Interviewer: The target is a bacterial Rid family detoxifying hydrolase: MKEIMHSTYAHTPVGPYSLAVKAGSLIFMSGQIAPAATGANLYEAQTRAILNTIQSILHSWQLTMDNILKATIFLTDMNQFSVVNDVYASFFPTTPPARSCVEVSSLPKDSKVEIEVIVTAE

The starting binder is a nanobody, numbered sequentially along its chain: QVQLQESGGGLVQAGGSLRLSCAVSGITVSYVNMYWYRQAPGKQRELVAIIFGDGYIYYADSAKGRFTISRDNTKNTVYLQMDNLKPEDTAVYYCNAALGIDKYWGQGTQVTVSS

Structure prediction before any mutation:
Amino acid sequence: MKEIMHSTYAHTPVGPYSLAVKAGSLIFMSGQIAPAATGANLYEAQTRAILNTIQSILHSWQLTMDNILKATIFLTDMNQFSVVNDVYASFFPTTPPARSCVEVSSLPKDSKVEIEVIVTAE
Amino acid sequence: QVQLQESGGGLVQAGGSLRLSCAVSGITVSYVNMYWYRQAPGKQRELVAIIFGDGYIYYADSAKGRFTISRDNTKNTVYLQMDNLKPEDTAVYYCNAALGIDKYWGQGTQVTVSS
Repeated sequence: MKEIMHSTYAHTPVGPYSLAVKAGSLIFMSGQIAPAATGANLYEAQTRAILNTIQSILHSWQLTMDNILKATIFLTDMNQFSVVNDVYASFFPTTPPARSCVEVSSLPKDSKVEIEVIVTAE
Repeated sequence: QVQLQESGGGLVQAGGSLRLSCAVSGITVSYVNMYWYRQAPGKQRELVAIIFGDGYIYYADSAKGRFTISRDNTKNTVYLQMDNLKPEDTAVYYCNAALGIDKYWGQGTQVTVSS
């Protein structure tokens, strides 16, 4: 059965989508963005802010980053891949999830990075 | 509900020090990205420092070497230690929490540095 998941650490959806949907042991999380994150490099800052948000959402469900099965990274400039990857790697020091990384023309709110994850509740 | 309350501002002579505090309720400071900003009269608000949920720290150039951001998870509080203050540091200082696209701000605390 489809279950709608909620977390204090996520913004309230403002359109026709849920933060996450659980079916059986699988949780499908909407793509996360952090357009307010700043720093010397926006790709670094947004990637770090997004992964911290995902971790906090998972923690509110008594899960960890190790429960992530698949991560999909969307970025607006593939030349920034190494910056994004260095931050990403720091959140998965042992058993990283399956991954895709793709360049897109644009992301919501002029974001540079968006990350979506599929998670196991087991 | 998320609430942020800054304190510790005041009047200080150039070369002096202040420690600002941001008490947070409704969220856990180690689970979010916490920011210090400042706004001088007639100027745009500018970033001072960031402490990310994972503990990574960033300083703006104007703060580097003089200011130290930190947090105390047991008190759910973020700090800004400001040393070697200059008249140019005179501003209202704000703490901020960002969760995705949502931002939460405190009311600010005034810092005035006399020459």

Designer: All structures and binding outcomes here are computed predictions, not measurements.

Interviewer: I'm curious whether changing the binder's Lys103 to Gln leaves the target bound more firmly.

Designer: Yes, far more firmly, by prediction, so this becomes the incumbent. Both side chains rest against target Ala36 from CDR3, so the contacts don't explain the gain. A neutral amide may suit that small nonpolar neighbor better than a positive charge.

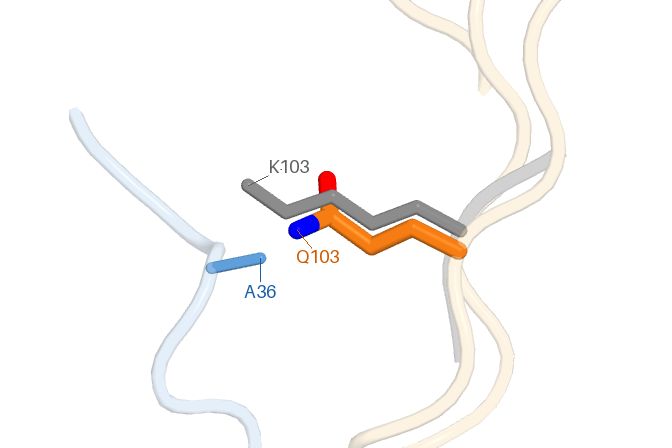
Binder Lys103 (old, gray) to Gln (new, orange), beside target Ala36 (blue). Each close-up shows one of several predicted models, with close polar atoms joined by dashes; the text goes by what most predictions agree on, which may be fewer bonds.

Interviewer: How does Tyr31 to Ile with Gly100 to Val stack up against the incumbent?

Designer: Far behind in predicted binding, with no reliable placement on the target. In the incumbent, CDR1's Tyr31 lies against target Tyr9 and His59 and hydrogen-bonds to the latter, which an Ile side chain cannot do. Val might also crowd CDR3, so either replacement could be responsible.

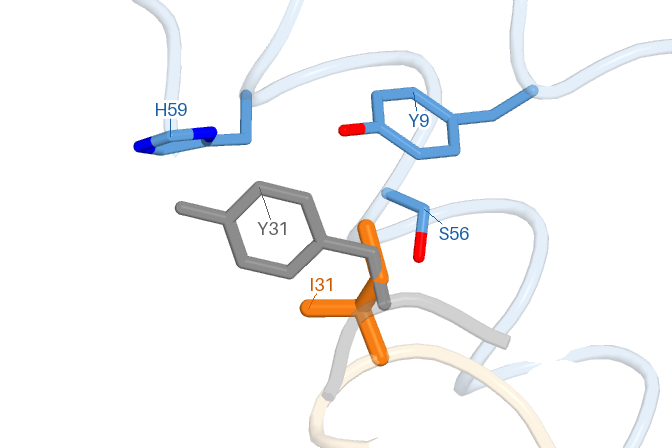
Tyr31 to Ile, with target Tyr9, Ser56 and His59.

Interviewer: Does Thr28 to Val leave affinity intact?

Designer: Yes, predicted affinity is about the same, and the incumbent stays. This CDR1 position still hydrogen-bonds to target Tyr9, now through its backbone, suggesting that the threonine hydroxyl is dispensable.

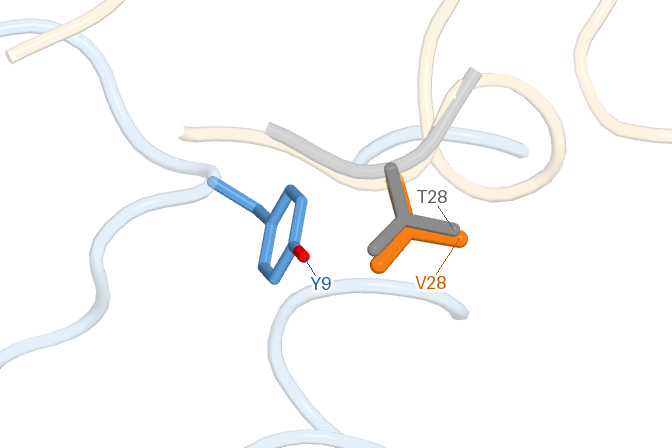
Thr28 to Val, beside target Tyr9.

Interviewer: What would you expect Asn33 to Gln with Gly100 to Asn to do to binding?

Designer: Probably weaken it. Binder residue 33 stays against target Ala49, while Asn100 gains a hydrogen bond to the backbone of target Tyr9 and meets Ala10 and His11. However, binder Val32, Tyr35 and Ile101 lose their respective contacts with target Tyr9, Ala37 and Val14. The new interactions may come at the expense of the surrounding fit.

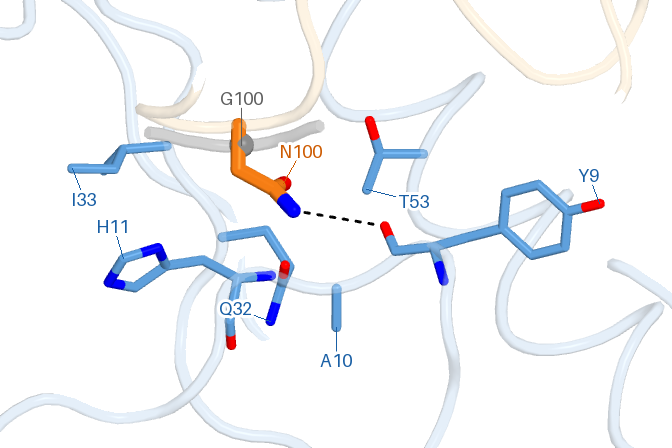
Gly100 to Asn, with target Tyr9, Ala10 and His11.

Interviewer: How does a variant with Tyr35 to Asn, Tyr56 to His and Asp102 to Gly fare?

Designer: Far worse in the prediction. His56 keeps the contact with target Arg48, but Asn35 gives up target Ala37, and Gly102 only grazes target His11. Contacts gained elsewhere don't compensate. Shortening two contacting side chains may be the cost, though neither is isolated.

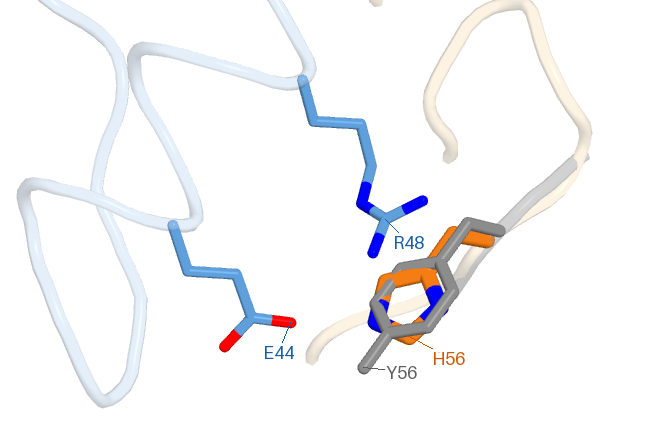
Tyr56 to His, with target Glu44 and Arg48.

Interviewer: Would Tyr58 to Phe with Leu99 to Pro make it bind any differently?

Designer: Yes, much more weakly, as modelled. Phe58 still meets target Gly39 and Ala40, and Pro99 still meets target Tyr9. Elsewhere some contacts form, but the hydrogen bond to target His59 and packing against target Ala37 and Val14 disappear. Proline restricts the backbone and may reshape CDR3, though Phe could contribute too.

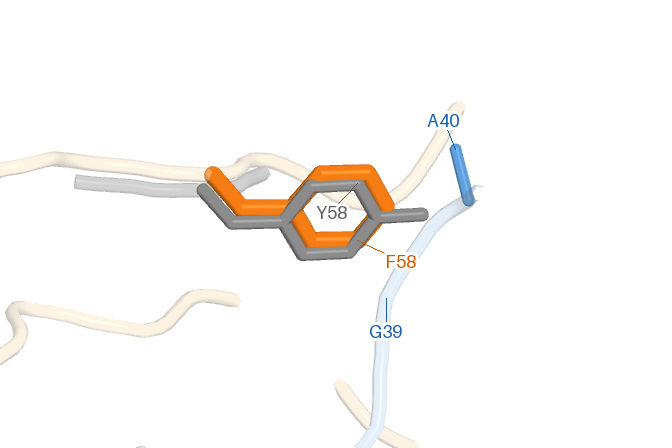
Tyr58 to Phe, with target Gly39 and Ala40.

Interviewer: I'd appreciate your insight on Tyr31 to Asp, Gly53 to Ser and Ala98 to Gly. Is the target held more firmly?

Designer: No, far less firmly by prediction, and the binding arrangement is uncertain. Asp puts a small charged group where a ring lay against target Tyr9 and His59. Binder Gly53 and Ala98 only skim target Asn52 and Ala36, but removing or adding glycine could alter their loops.

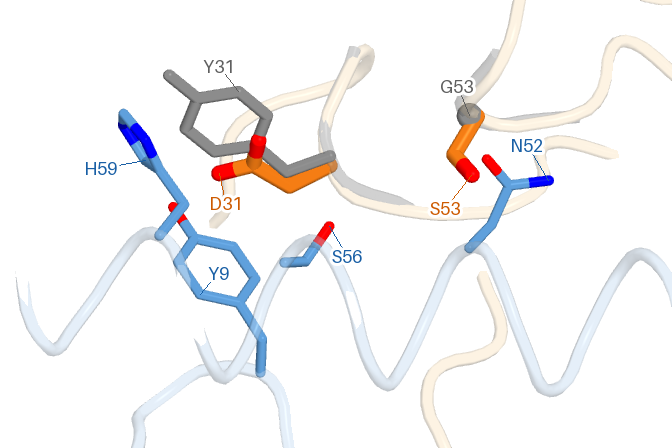
Tyr31 to Asp and Gly53 to Ser, overlaid on the incumbent's pose, with target Tyr9, Asn52, Ser56 and His59.

Interviewer: Where does Phe52 to Arg with Tyr56 to Phe stand against the incumbent?

Designer: Far behind in computed binding, without a dependable bound structure. Both original CDR2 rings lean on target Arg48, and Phe52 also covers target Ala49. Placing one arginine beside another plausibly causes repulsion, although the lost Tyr56 hydroxyl may matter as well.

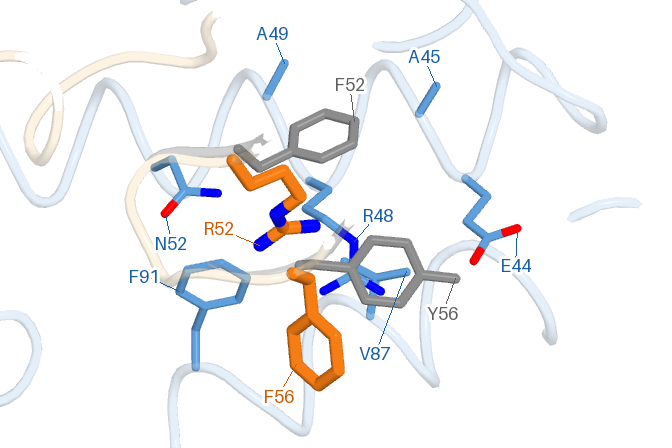
Phe52 to Arg and Tyr56 to Phe, overlaid on the incumbent's pose, near target Arg48 and Ala49.

Interviewer: Does affinity survive Gly26 to Ala with Tyr35 to His?

Designer: No, predicted affinity drops sharply. Binder residue 26 hardly reaches target Thr8 either way. His35 loses the tyrosine's contact with target Ala37, and binder Tyr31 loses its hydrogen bond to target His59. As with Asn, a smaller, more polar residue at 35 may fail to span the gap.

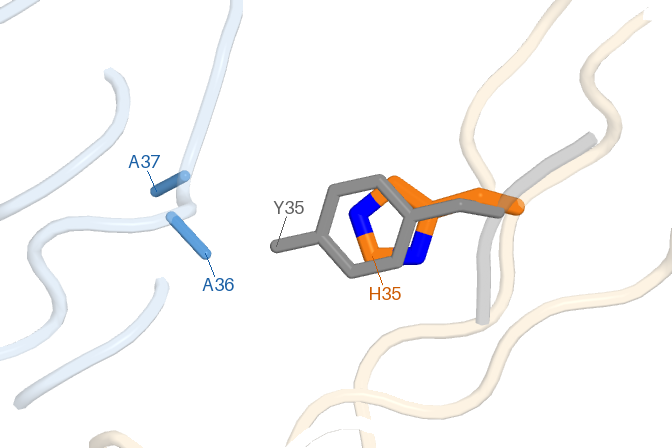
Tyr35 to His, with target Ala36 and Ala37.

Interviewer: What should Leu99 to Ile do to binding strength, if anything?

Designer: Probably nothing, as the prediction is about level, and the incumbent stays. Ile keeps CDR3 against target Tyr9 and adds target Ala10. This site seems to accept either branched hydrophobic shape, and the extra contact brings no clear benefit.

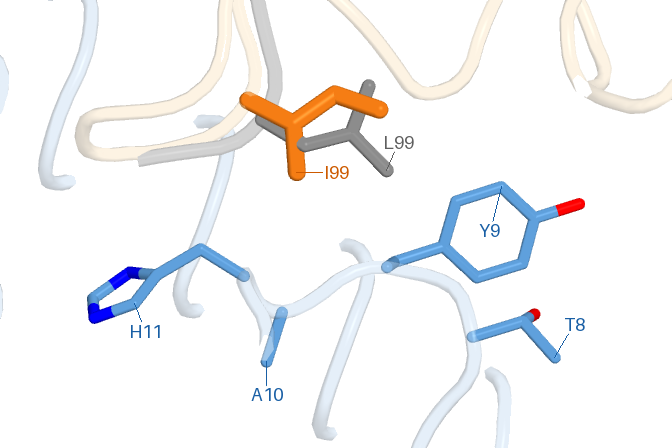
Leu99 to Ile, with target Tyr9 and Ala10.

Interviewer: Briefly, how does Asp54 to His fare?

Designer: Far worse, with no trustworthy placement predicted. In CDR2, Asp54 forms a salt bridge with target Arg48 and hydrogen-bonds to target Asn52 through both side chain and backbone. His is bulkier and lacks the negative charge. This replacement alone causes the decline, presumably through charge, shape or both.

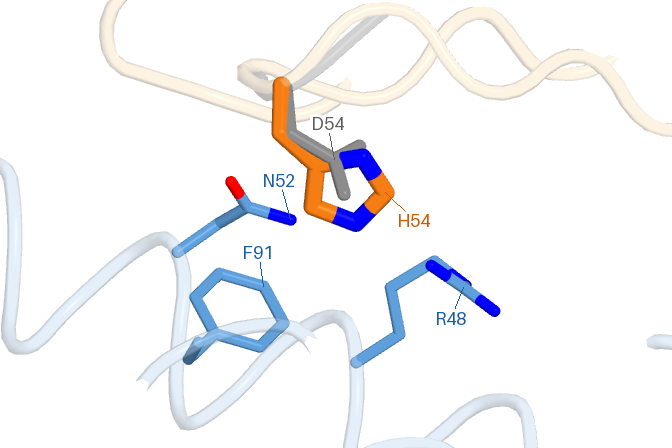
Asp54 to His, overlaid on the incumbent's pose, with target Arg48, Asn52 and Phe91.

Interviewer: Would binding differ with Tyr31 to Phe, Gly100 to Ile and Asp102 to Pro?

Designer: Yes, it is predicted to be much weaker, and the new contacts are unresolved. Phe keeps the ring but lacks the hydroxyl for bonding to target His59. Ile and Pro add bulk and rigidity to CDR3 near target His11, so the hydroxyl cannot be singled out.

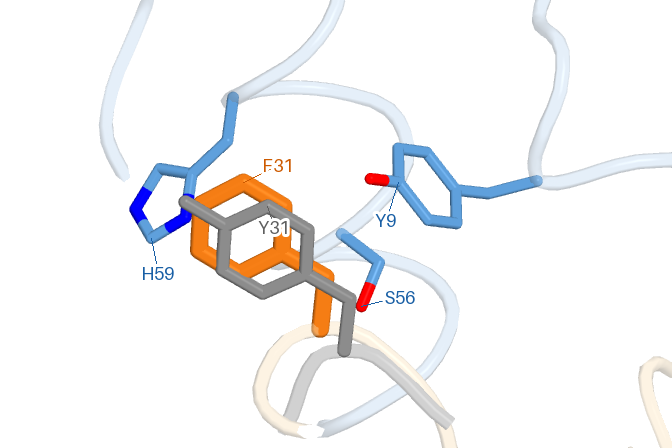
Tyr31 to Phe, with target Tyr9, Ser56 and His59.

Interviewer: I wonder whether Ile57 to Thr, Ile101 to Val and Gln103 to Asp give a firmer hold.

Designer: No, the modelled hold is far looser. Binder residue 57 has no stable target contact either way. The shorter Val101 keeps target His11, Ile33 and Pro35 but loses Val14 and Lys109, while Asp103 scarcely reaches target Ala36. Thinner CDR3 packing is a plausible cause.

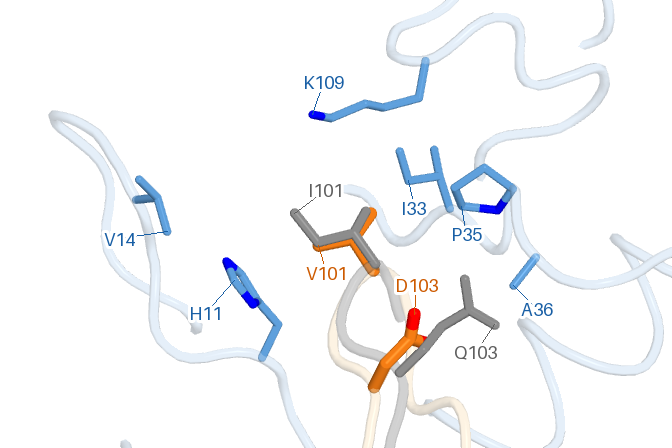
Ile101 to Val and Gln103 to Asp, with target His11, Val14, Ile33, Pro35, Ala36 and Lys109.

Interviewer: How does Gly26 to Lys with Ile27 to Trp compare with the incumbent?

Designer: Ahead of it in predicted binding, so both join Gln103. Where Ile27 only brushed target Thr8, Trp hydrogen-bonds to that residue's backbone and lies against target Tyr9. Lys26 makes no lasting contact. Binder Thr28 now bonds to target Tyr9 through its backbone, and the bond to target His59 goes. The broad indole is the likelier contributor, but it isn't isolated.

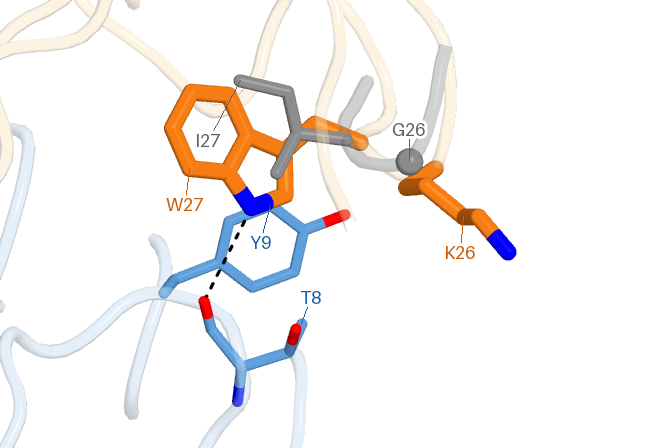
Ile27 to Trp and Gly26 to Lys, with target Thr8 and Tyr9.

Interviewer: Do Thr28 to Val, Phe52 to Tyr and Leu99 to Ile leave affinity unchanged?

Designer: No, predicted affinity increases, and all three are carried forward. Val28 keeps the backbone bond to target Tyr9, Tyr52 stays on target Arg48 and Ala49, and Ile99 adds target Ala10. Binder Tyr58 gains a hydrogen bond to the backbone of target Ala40, while binder Asp54 loses its salt bridge and Asn33 its packing against target Ala49. Val28 and Ile99 were each neutral earlier, which hints at Tyr52, but the combination or the new background could be responsible.

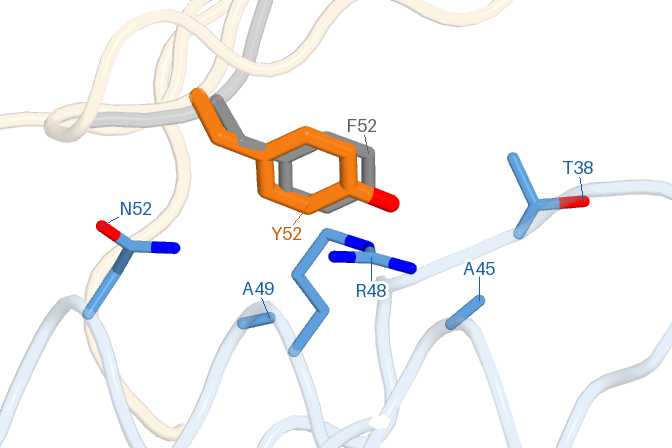
Phe52 to Tyr, near target Arg48 and Ala49.

Interviewer: What do you expect from Tyr31 to Thr, Asn33 to Met and Gly100 to Lys?

Designer: Probably much weaker binding, as no convincing complex is predicted. Thr removes the ring lying against target Tyr9, Ser56 and His59. Met cannot reproduce Asn33's hydrogen bond to the backbone of target Ala49, and Lys brings length and charge near target His11. Any of these could hurt.

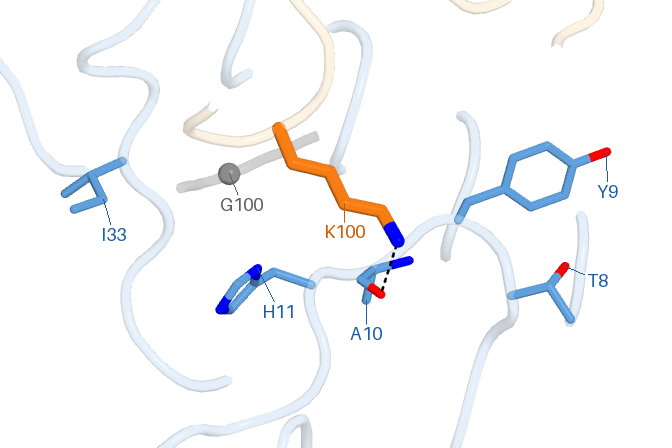
Gly100 to Lys, near target Tyr9, His11 and Ile33.

Interviewer: Could you describe how Tyr31 to Gln with Ile99 to Tyr fares?

Designer: Far worse, by prediction. Gln31 keeps its contact with target Tyr9 and its backbone bond to target Ser56, but no longer packs against Ser56 or His59. Tyr99 stays on target Tyr9 and trades Ala10 for Thr53. Lost aromatic coverage at 31 or excess bulk at 99 could explain it.

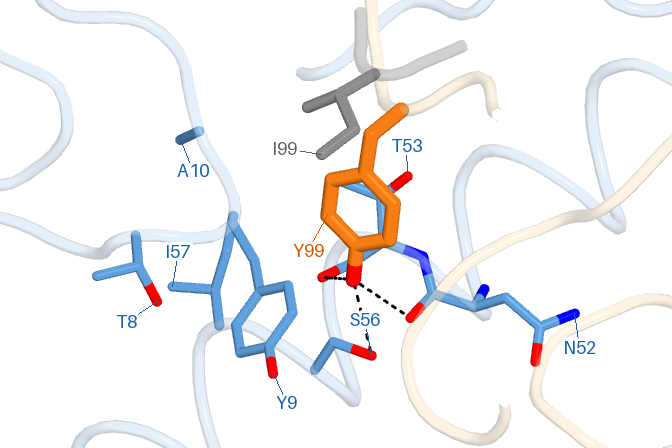
Ile99 to Tyr, near target Tyr9, Ala10 and Thr53.

Interviewer: Which design comes out best overall?

Designer: The one carrying Lys26, Trp27, Val28, Tyr52, Ile99 and Gln103, predicted to bind far better than the start, with a confidently modelled interface: QVQLQESGGGLVQAGGSLRLSCAVSKWVVSYVNMYWYRQAPGKQRELVAIIYGDGYIYYADSAKGRFTISRDNTKNTVYLQMDNLKPEDTAVYYCNAAIGIDQYWGQGTQVTVSS

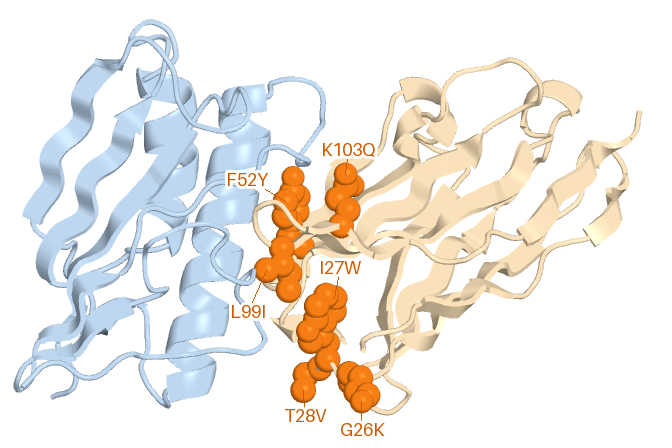
The final complex, with the target pale blue, the binder pale orange and the changed side chains as orange spheres.

Interviewer: What does this target want from a binder?

Designer: The predictions favor surrounding target Tyr9 with aromatic and branched hydrophobic side chains, here binder Trp27, Tyr31, Val32 and Ile99, with a backbone hydrogen bond from position 28. Along the target helix bearing Arg48, Ala49 and Asn52, they favor binder rings at 52 and 56 and small polar residues, Asn33 and Asp54, although the salt bridge appears dispensable. Against the target's loops, they favor binder Tyr58 by Gly39 and Ala40, binder Ile101 reaching Val14, and a neutral Gln103 by Ala36.

They argue against His at binder position 54 and Lys at 103. More tentatively, since these replacements came in groups, avoid replacing Tyr31, shrinking Tyr35 or Ile101, enlarging Gly100, placing Arg at 52, or introducing proline into CDR3.